Minibinder mutations against a Cajanus cajan Pol polyprotein

Target sequence: MYELFKMEENESIQTMFERFQTIVNELSFLGRTYDNFDQIDKLLRSLPRKWRPQVTVLRASKDLEKLSLEEMVGLLKVHEMELQQDEAG

Starting binder sequence: SEEAEAEIERLLNEAPQLTRRAVSLLRREKNSSSPEEKQILLQMALDTAKEKREVAEELFREIEEMEERERQ

Predicted structure:
């Protein structure tokens, strides 16, 4: 479940993150926890192919350890909004 | 090539700065009580995200090209 988590086709970042939080909360209730970096790493691995340049840059620049989960999700949301504006353009 | 490696280094130095700028703008937008200021900050964050995406796409292309040469 956690290991296989993926963002679904046509799913928003917000909806994907809500599904992710549900899984993490359930695992926490069952005694299994993941720290901030593990969750960020998992979310990046869960993104579809169009996100690969962003993922590559973040991993190459080592920004992952400096971001909170909330900051990462906020960043992904603004990138999603920017991409939608550019495609509508 | 030496030009490609220099461009990769430049982009790698630029990308964290754009990331920090975008995060800062989003924090300011969240903390603002002015609808007009929030809109300006959000637009600035969107502009920064566009710059960041362009850097990421160029960096991704340069890295793929370098890896392709290494396989040949």

The target sequence comes from the retrovirus-related Pol polyprotein of transposon TNT 1-94 in Cajanus cajan, and may be a single domain. Its site is mostly helical. One side runs from R52 to A60 and on into a loop, and the other runs from E70 to D86, mixing hydrophobic and acidic residues. The 72-residue minibinder covers this site with two helices.

All structures and binding effects here are computed, not measured, and may be mistaken. Mutations always refer to the binder. Each design is built from and compared with the working design, meaning the best so far, beginning with the starting binder.

Design 1. The predicted affinity of the L46->V, K50->E variant comes out far behind the working design. In helix 2, V46 keeps the leucine's contacts with target V78, M81 and E82. E50, however, replaces a salt bridge to target D86 with a negative charge near both E82 and D86. Repulsion is the likely cost, though the smaller valine may contribute. Neither mutation is kept.

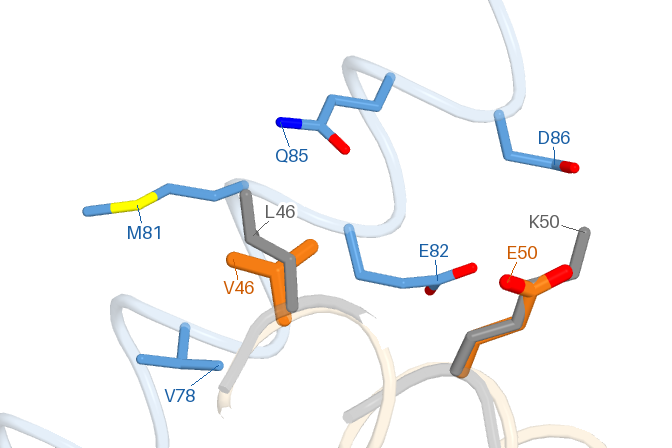
L46->V and K50->E beside target V78, M81, E82 and D86, with old side chains gray, new ones orange and target residues blue. Here and below, any dashes link polar atoms that lie close in one sampled model; some don't hold up in repeat predictions, and the text doesn't count them.

Design 2. L12->F is a predicted regression. In helix 1, the leucine only grazes target A60, whereas the phenylalanine rests against it. Binder R20 gains target D63, but binder P16 and V23 lose target S61 and E71. The ring may win its contact by shifting the helix. L12 stays.

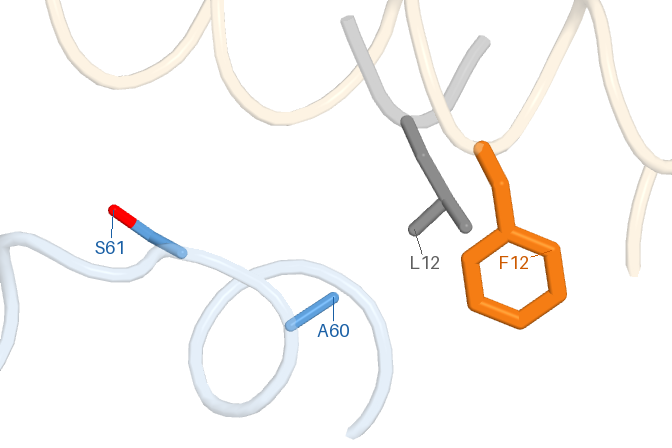
L12->F beside target A60 and S61.

Design 3. With L46->N and F60->Y, the variant is expected to bind far more weakly, and it cannot be placed reliably on the target. Asparagine puts a polar amide where leucine met target V78 and M81, and tyrosine adds a hydroxyl to the ring that lay against target R52 and P53. Either could be responsible, and both are dropped.

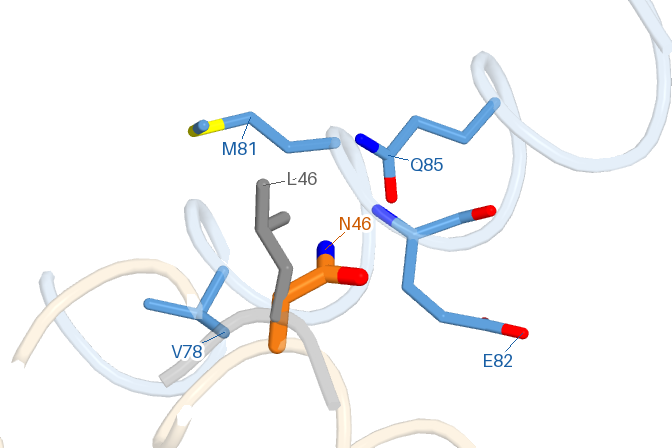
L46->N beside target V78, M81, E82 and Q85.

Design 4. With L46->I and L59->A applied, modelled binding is enhanced. I46 stays on target M81 and E82 and, in this model, trades V78 for Q85. A59 largely gives up the leucine's contact with target V57. Binder L12 now reaches that valine, binder L26 meets target G74, and binder Q43 hydrogen-bonds to target Q85. The helices may settle better as a pair, but neither mutation can be credited alone. Both enter the working design.

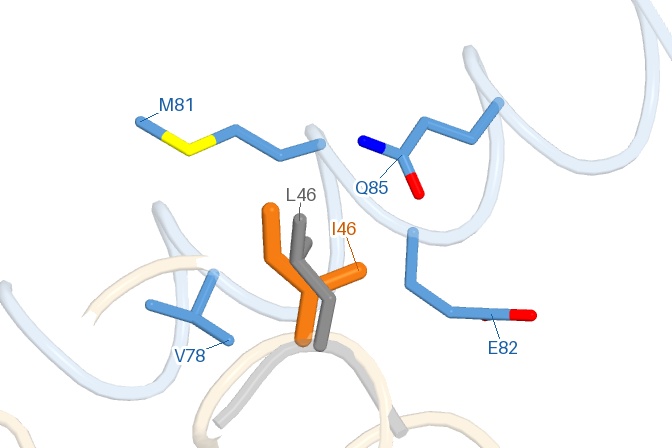
L46->I beside target V78, M81, E82 and Q85.

Design 5. The combination of A56->I and F60->M is predicted to reduce affinity. The alanine in helix 2 nestles against target P53, Q54 and V57, but isoleucine keeps only V57. M60 makes no lasting contact where the phenylalanine covered target R52, P53 and T56, and binder L12 also loses its hold. A branched side chain at 56 may prop this end away from the target. Neither is kept.

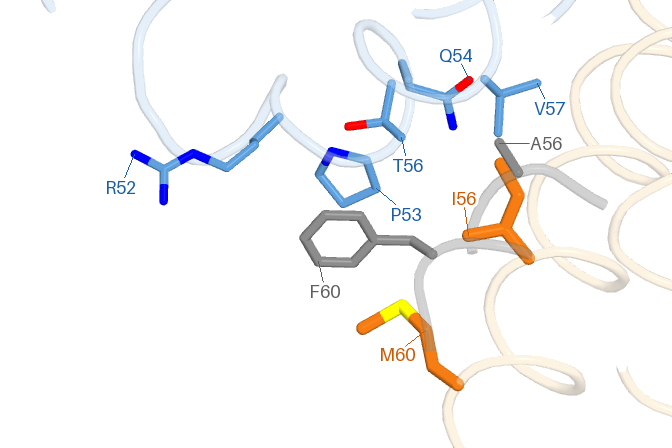
A56->I and F60->M beside target R52, P53, Q54, T56 and V57.

Design 6. The computed affinity of the R53->Y, A56->K variant falls far behind, with no dependable bound arrangement. Binder R53 forms salt bridges with target E82 and D86, which tyrosine cannot replace. Lysine brings length and charge to the snug space at binder position 56. Both are plausible liabilities, and both are discarded.

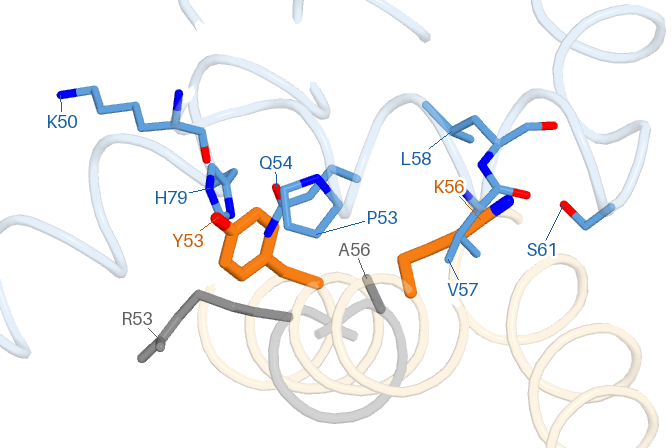
R53->Y and A56->K, superimposed on the earlier design's pose, beside target P53, Q54, V57, L58 and H79.

Design 7. F60->Q is a step back in the predictions. The glutamine keeps contact with target P53 and T56 and adds a hydrogen bond to T56, but it loses target R52. Binder A15 picks up target V57. In this background, the new bond apparently does not repay the loss of the ring's broad surface. F60 stays in the working design.

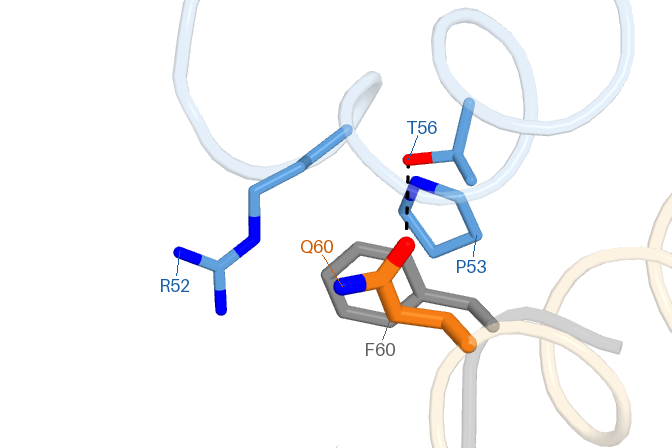
F60->Q beside target R52, P53 and T56.

Design 8. A22->E with F60->M is expected to bind more weakly. In helix 1, the alanine hardly reaches target L75, while glutamate lies against it and hydrogen-bonds to target H79. This time M60 retains the phenylalanine's partners. Yet binder K50 loses its salt bridge to target D86, and binder A49 and V23 lose target V78 and E71. The new contacts may come at the expense of the wider fit, so neither mutation is carried forward.

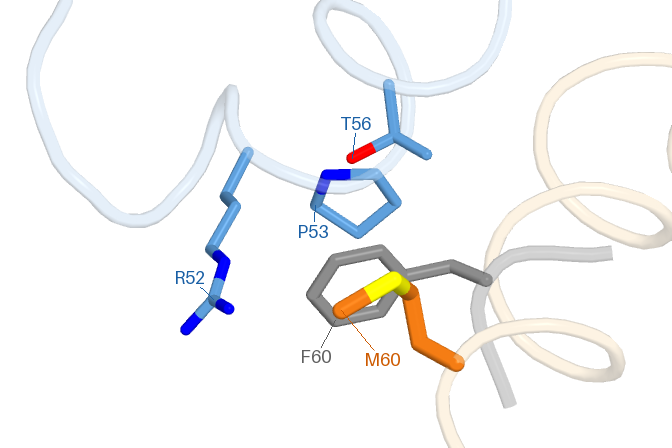
F60->M beside target R52, P53 and T56.

Design 9. With K30->F and A56->Y applied, predicted binding is greatly reduced and the binder's position becomes uncertain. Phenylalanine removes the helix 1 salt bridge to target E70, and tyrosine puts a large ring where alanine met target P53, Q54 and V57. Crowding at 56 would fit designs 5 and 6, although each includes a second mutation. Both are dropped.

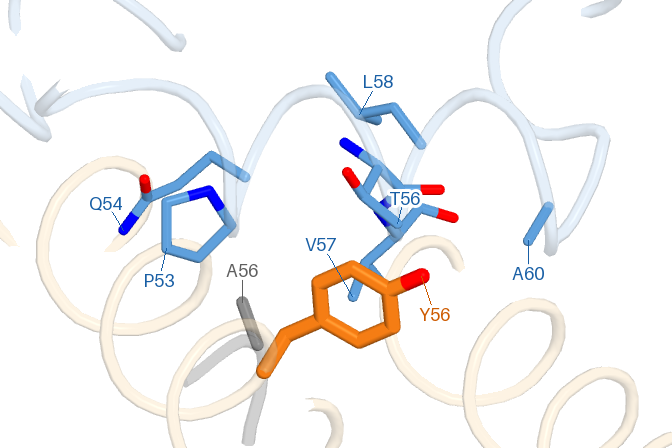
A56->Y, superimposed on the earlier design's pose, beside target P53, Q54, T56 and V57.

Design 10. The V23->A, F60->W pair is modelled as strongly affinity-reducing. Binder V23 touches target E71 and L75, whereas alanine only brushes L75. Tryptophan meets the same target residues as phenylalanine, R52, P53 and T56, so its extra bulk finds no new partner. Lost packing under helix 1 may matter, but the two effects cannot be separated. Neither is kept.

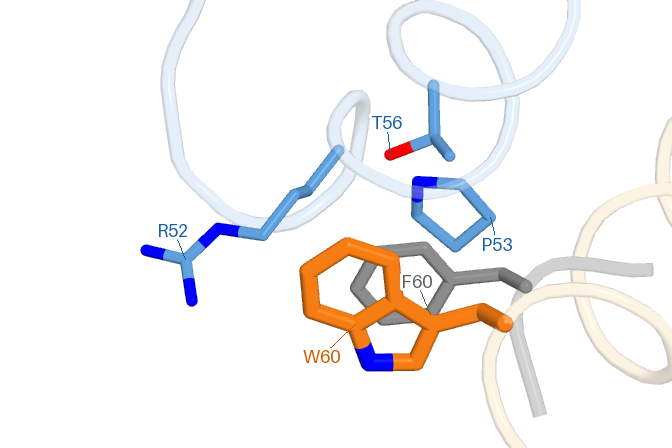
F60->W beside target R52, P53 and T56.

Design 11. The predicted affinity of K52->H comes out ahead. In the working design, this helix 2 lysine has no consistent partner. Histidine fits against target Q54, L58 and H79, bridging the two sides of the site, probably because a compact ring sits there better than a flexible, charged chain. Binder A15 and R53 gain target V57 and Q54, binder V23 moves from target E71 and L75 to L67, and binder P16 eases off target S61. H52 joins the working design.

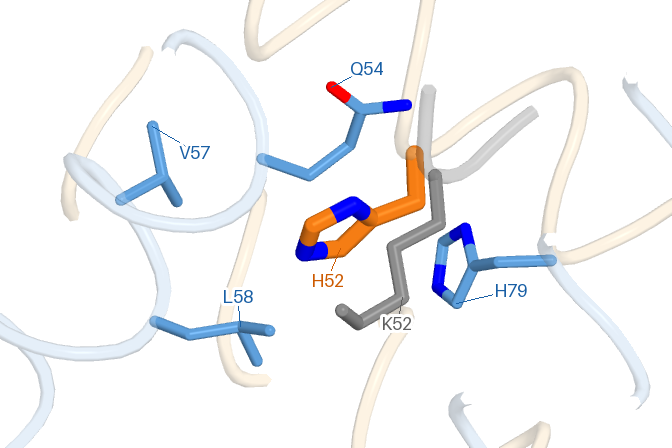
K52->H beside target Q54, V57, L58 and H79.

Design 12. I46->F with R53->K is a large predicted regression. F46 touches target M81, E82 and Q85 but lacks the contact that I46 now makes with V78. K53 keeps the salt bridge to target D86 while losing the one to E82, as well as the contact with Q54. Binder L42, A45 and A49 also lose contacts. The ring may lift helix 2, and lysine may span the acids less well than arginine. Both are discarded.

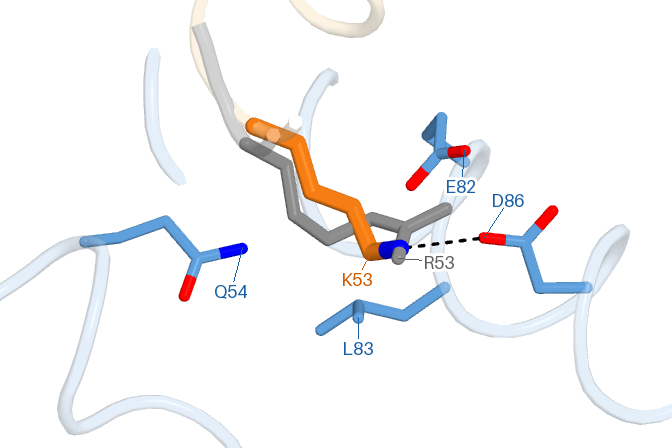
R53->K beside target Q54, E82, L83 and D86.

Design 13. M44->Q is expected to bind about as well as the working design. Neither side chain at this helix 2 position engages the target steadily, which probably explains why a polar replacement matters so little. M44 stays.

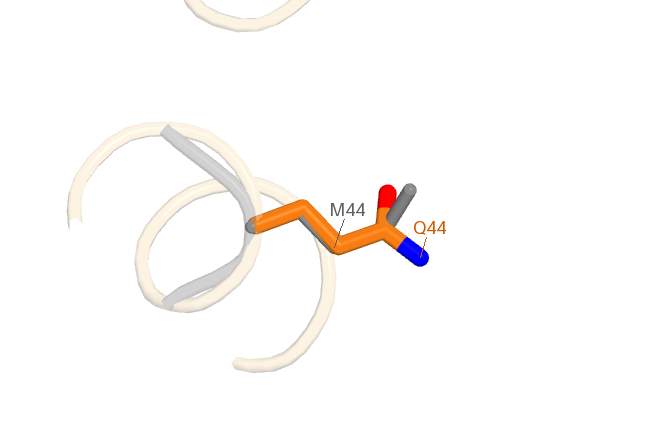
M44->Q, with no target residue near enough to draw.

Design 14. With A15->N and R27->K applied, computed binding drops sharply and no trustworthy placement emerges. In helix 1, asparagine puts a larger, polar group where alanine meets target V57. Lysine keeps the charge that pairs with target E71 but changes its reach and geometry. It is unclear which matters more, and neither is kept.

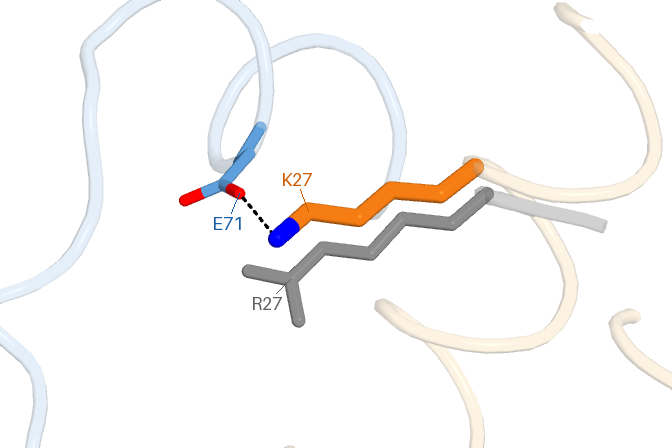
R27->K beside target E71.

Design 15. Q43->H with E57->V is predicted to lower affinity. In helix 2, the glutamine's marginal contact with target Q85 disappears, while V57 touches target P53 just as the glutamate did. These small contact changes do not explain the result. Both mutations are dropped.

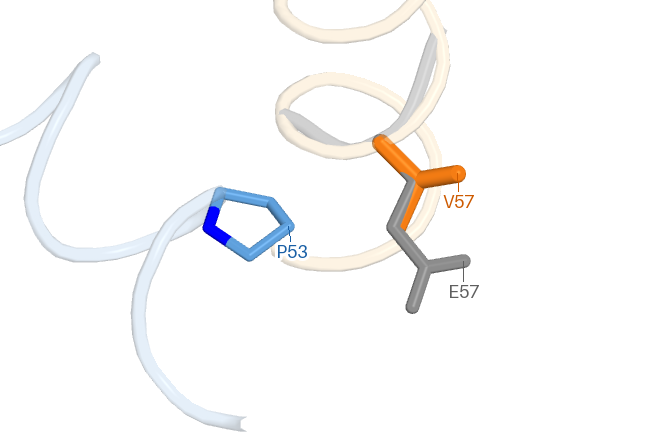
E57->V beside target P53.

Design 16. The modelled affinity of L26->M, I46->L comes out behind. In helix 1, methionine adds target G74 and L75 to the leucine's contact with V78. The restored L46 keeps target M81 and E82 but misses V78, which binder A45 also loses. The longer methionine may displace helix 2 from that valine, or isoleucine may simply fit better. The working design is unchanged.

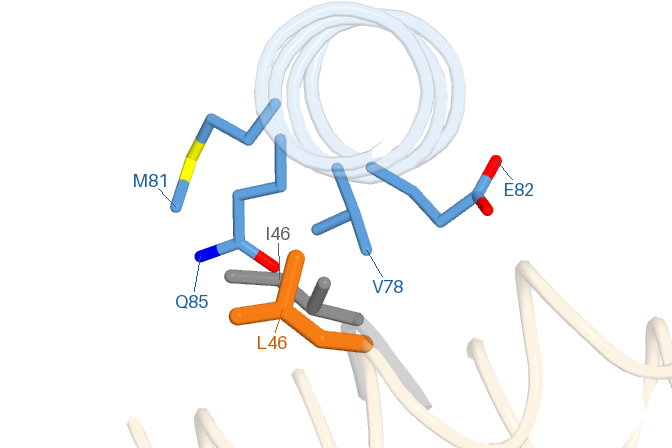
I46->L beside target V78, M81, E82 and Q85.

Design 17. A49->M is a major setback for predicted binding. The helix 2 alanine sits against target V78, H79 and E82, but methionine keeps only V78. Binder A45 loses target V78 and binder H52 loses target H79, and new contacts with target L75 and Q85 do not compensate. This single mutation suggests that the helices approach too closely here for a long side chain. A49 stays.

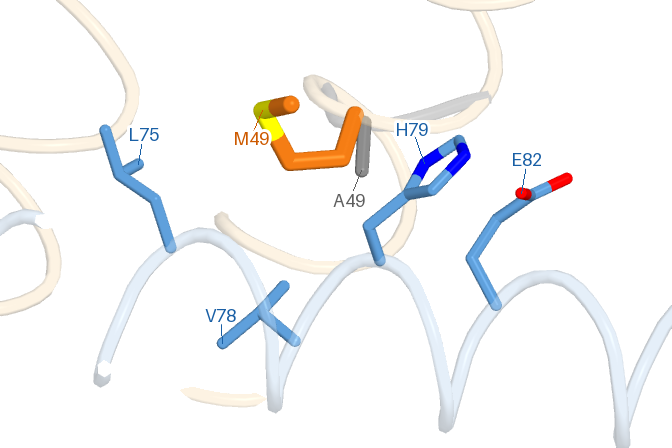
A49->M beside target L75, V78, H79 and E82.

Design 18. With P16->A and F60->Q, the variant is expected to bind more tightly. Proline and alanine both only skim the target loop at S61, but alanine restores a backbone hydrogen-bond donor and may steady helix 1. Q60 keeps target P53, gives up R52 and hydrogen-bonds to T56, while binder H52 loses target L58. F60->Q alone fared worse in design 7, so the gain may come from A16, or from glutamine working better alongside A16 or H52. Both mutations are kept.

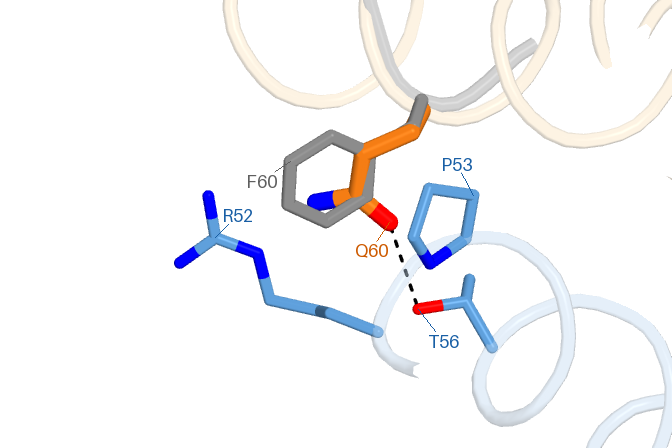
F60->Q beside target R52, P53 and T56.

Design 18 is the best overall. It carries P16->A, L46->I, K52->H, L59->A and F60->Q, has a confidently modelled interface, and is predicted to bind far better than the starting binder.

Final binder sequence: SEEAEAEIERLLNEAAQLTRRAVSLLRREKNSSSPEEKQILLQMAIDTAKEHREVAEEAQREIEEMEERERQ

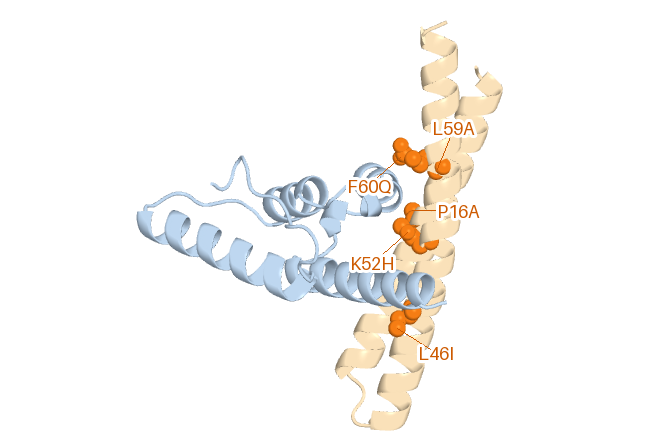
The final complex, with the target pale blue, the binder pale orange and side chains that differ from the start as orange spheres.

The predictions favor a closely seated helix 2. The clearest single-mutation evidence supports alanine at binder 49, against target V78, H79 and E82, and histidine at binder 52, between target Q54 and H79. Alanine also appears to suit binder 56, over target P53 and V57, although larger residues are tested there only in pairs.

Around target V78 and M81, the favored side chains are medium-sized and aliphatic, as in binder L26 and I46. Binder L12 and A15 cover target V57, and binder V23 meets target L67. The target's acids appear to call for positive partners: binder R53 and K50 near E82 and D86, R27 at E71, K30 at E70 and R20 at D63. Binder 60 depends on context, with glutamine bonding to target T56 in the best design.

The predictions argue against bulk at binder 12, 49 and probably 56. With less certainty, they also disfavor negative charge near target E82 and D86, and lysine in place of binder R27 or R53. An added contact is a poor guide when it costs contacts elsewhere along the helices.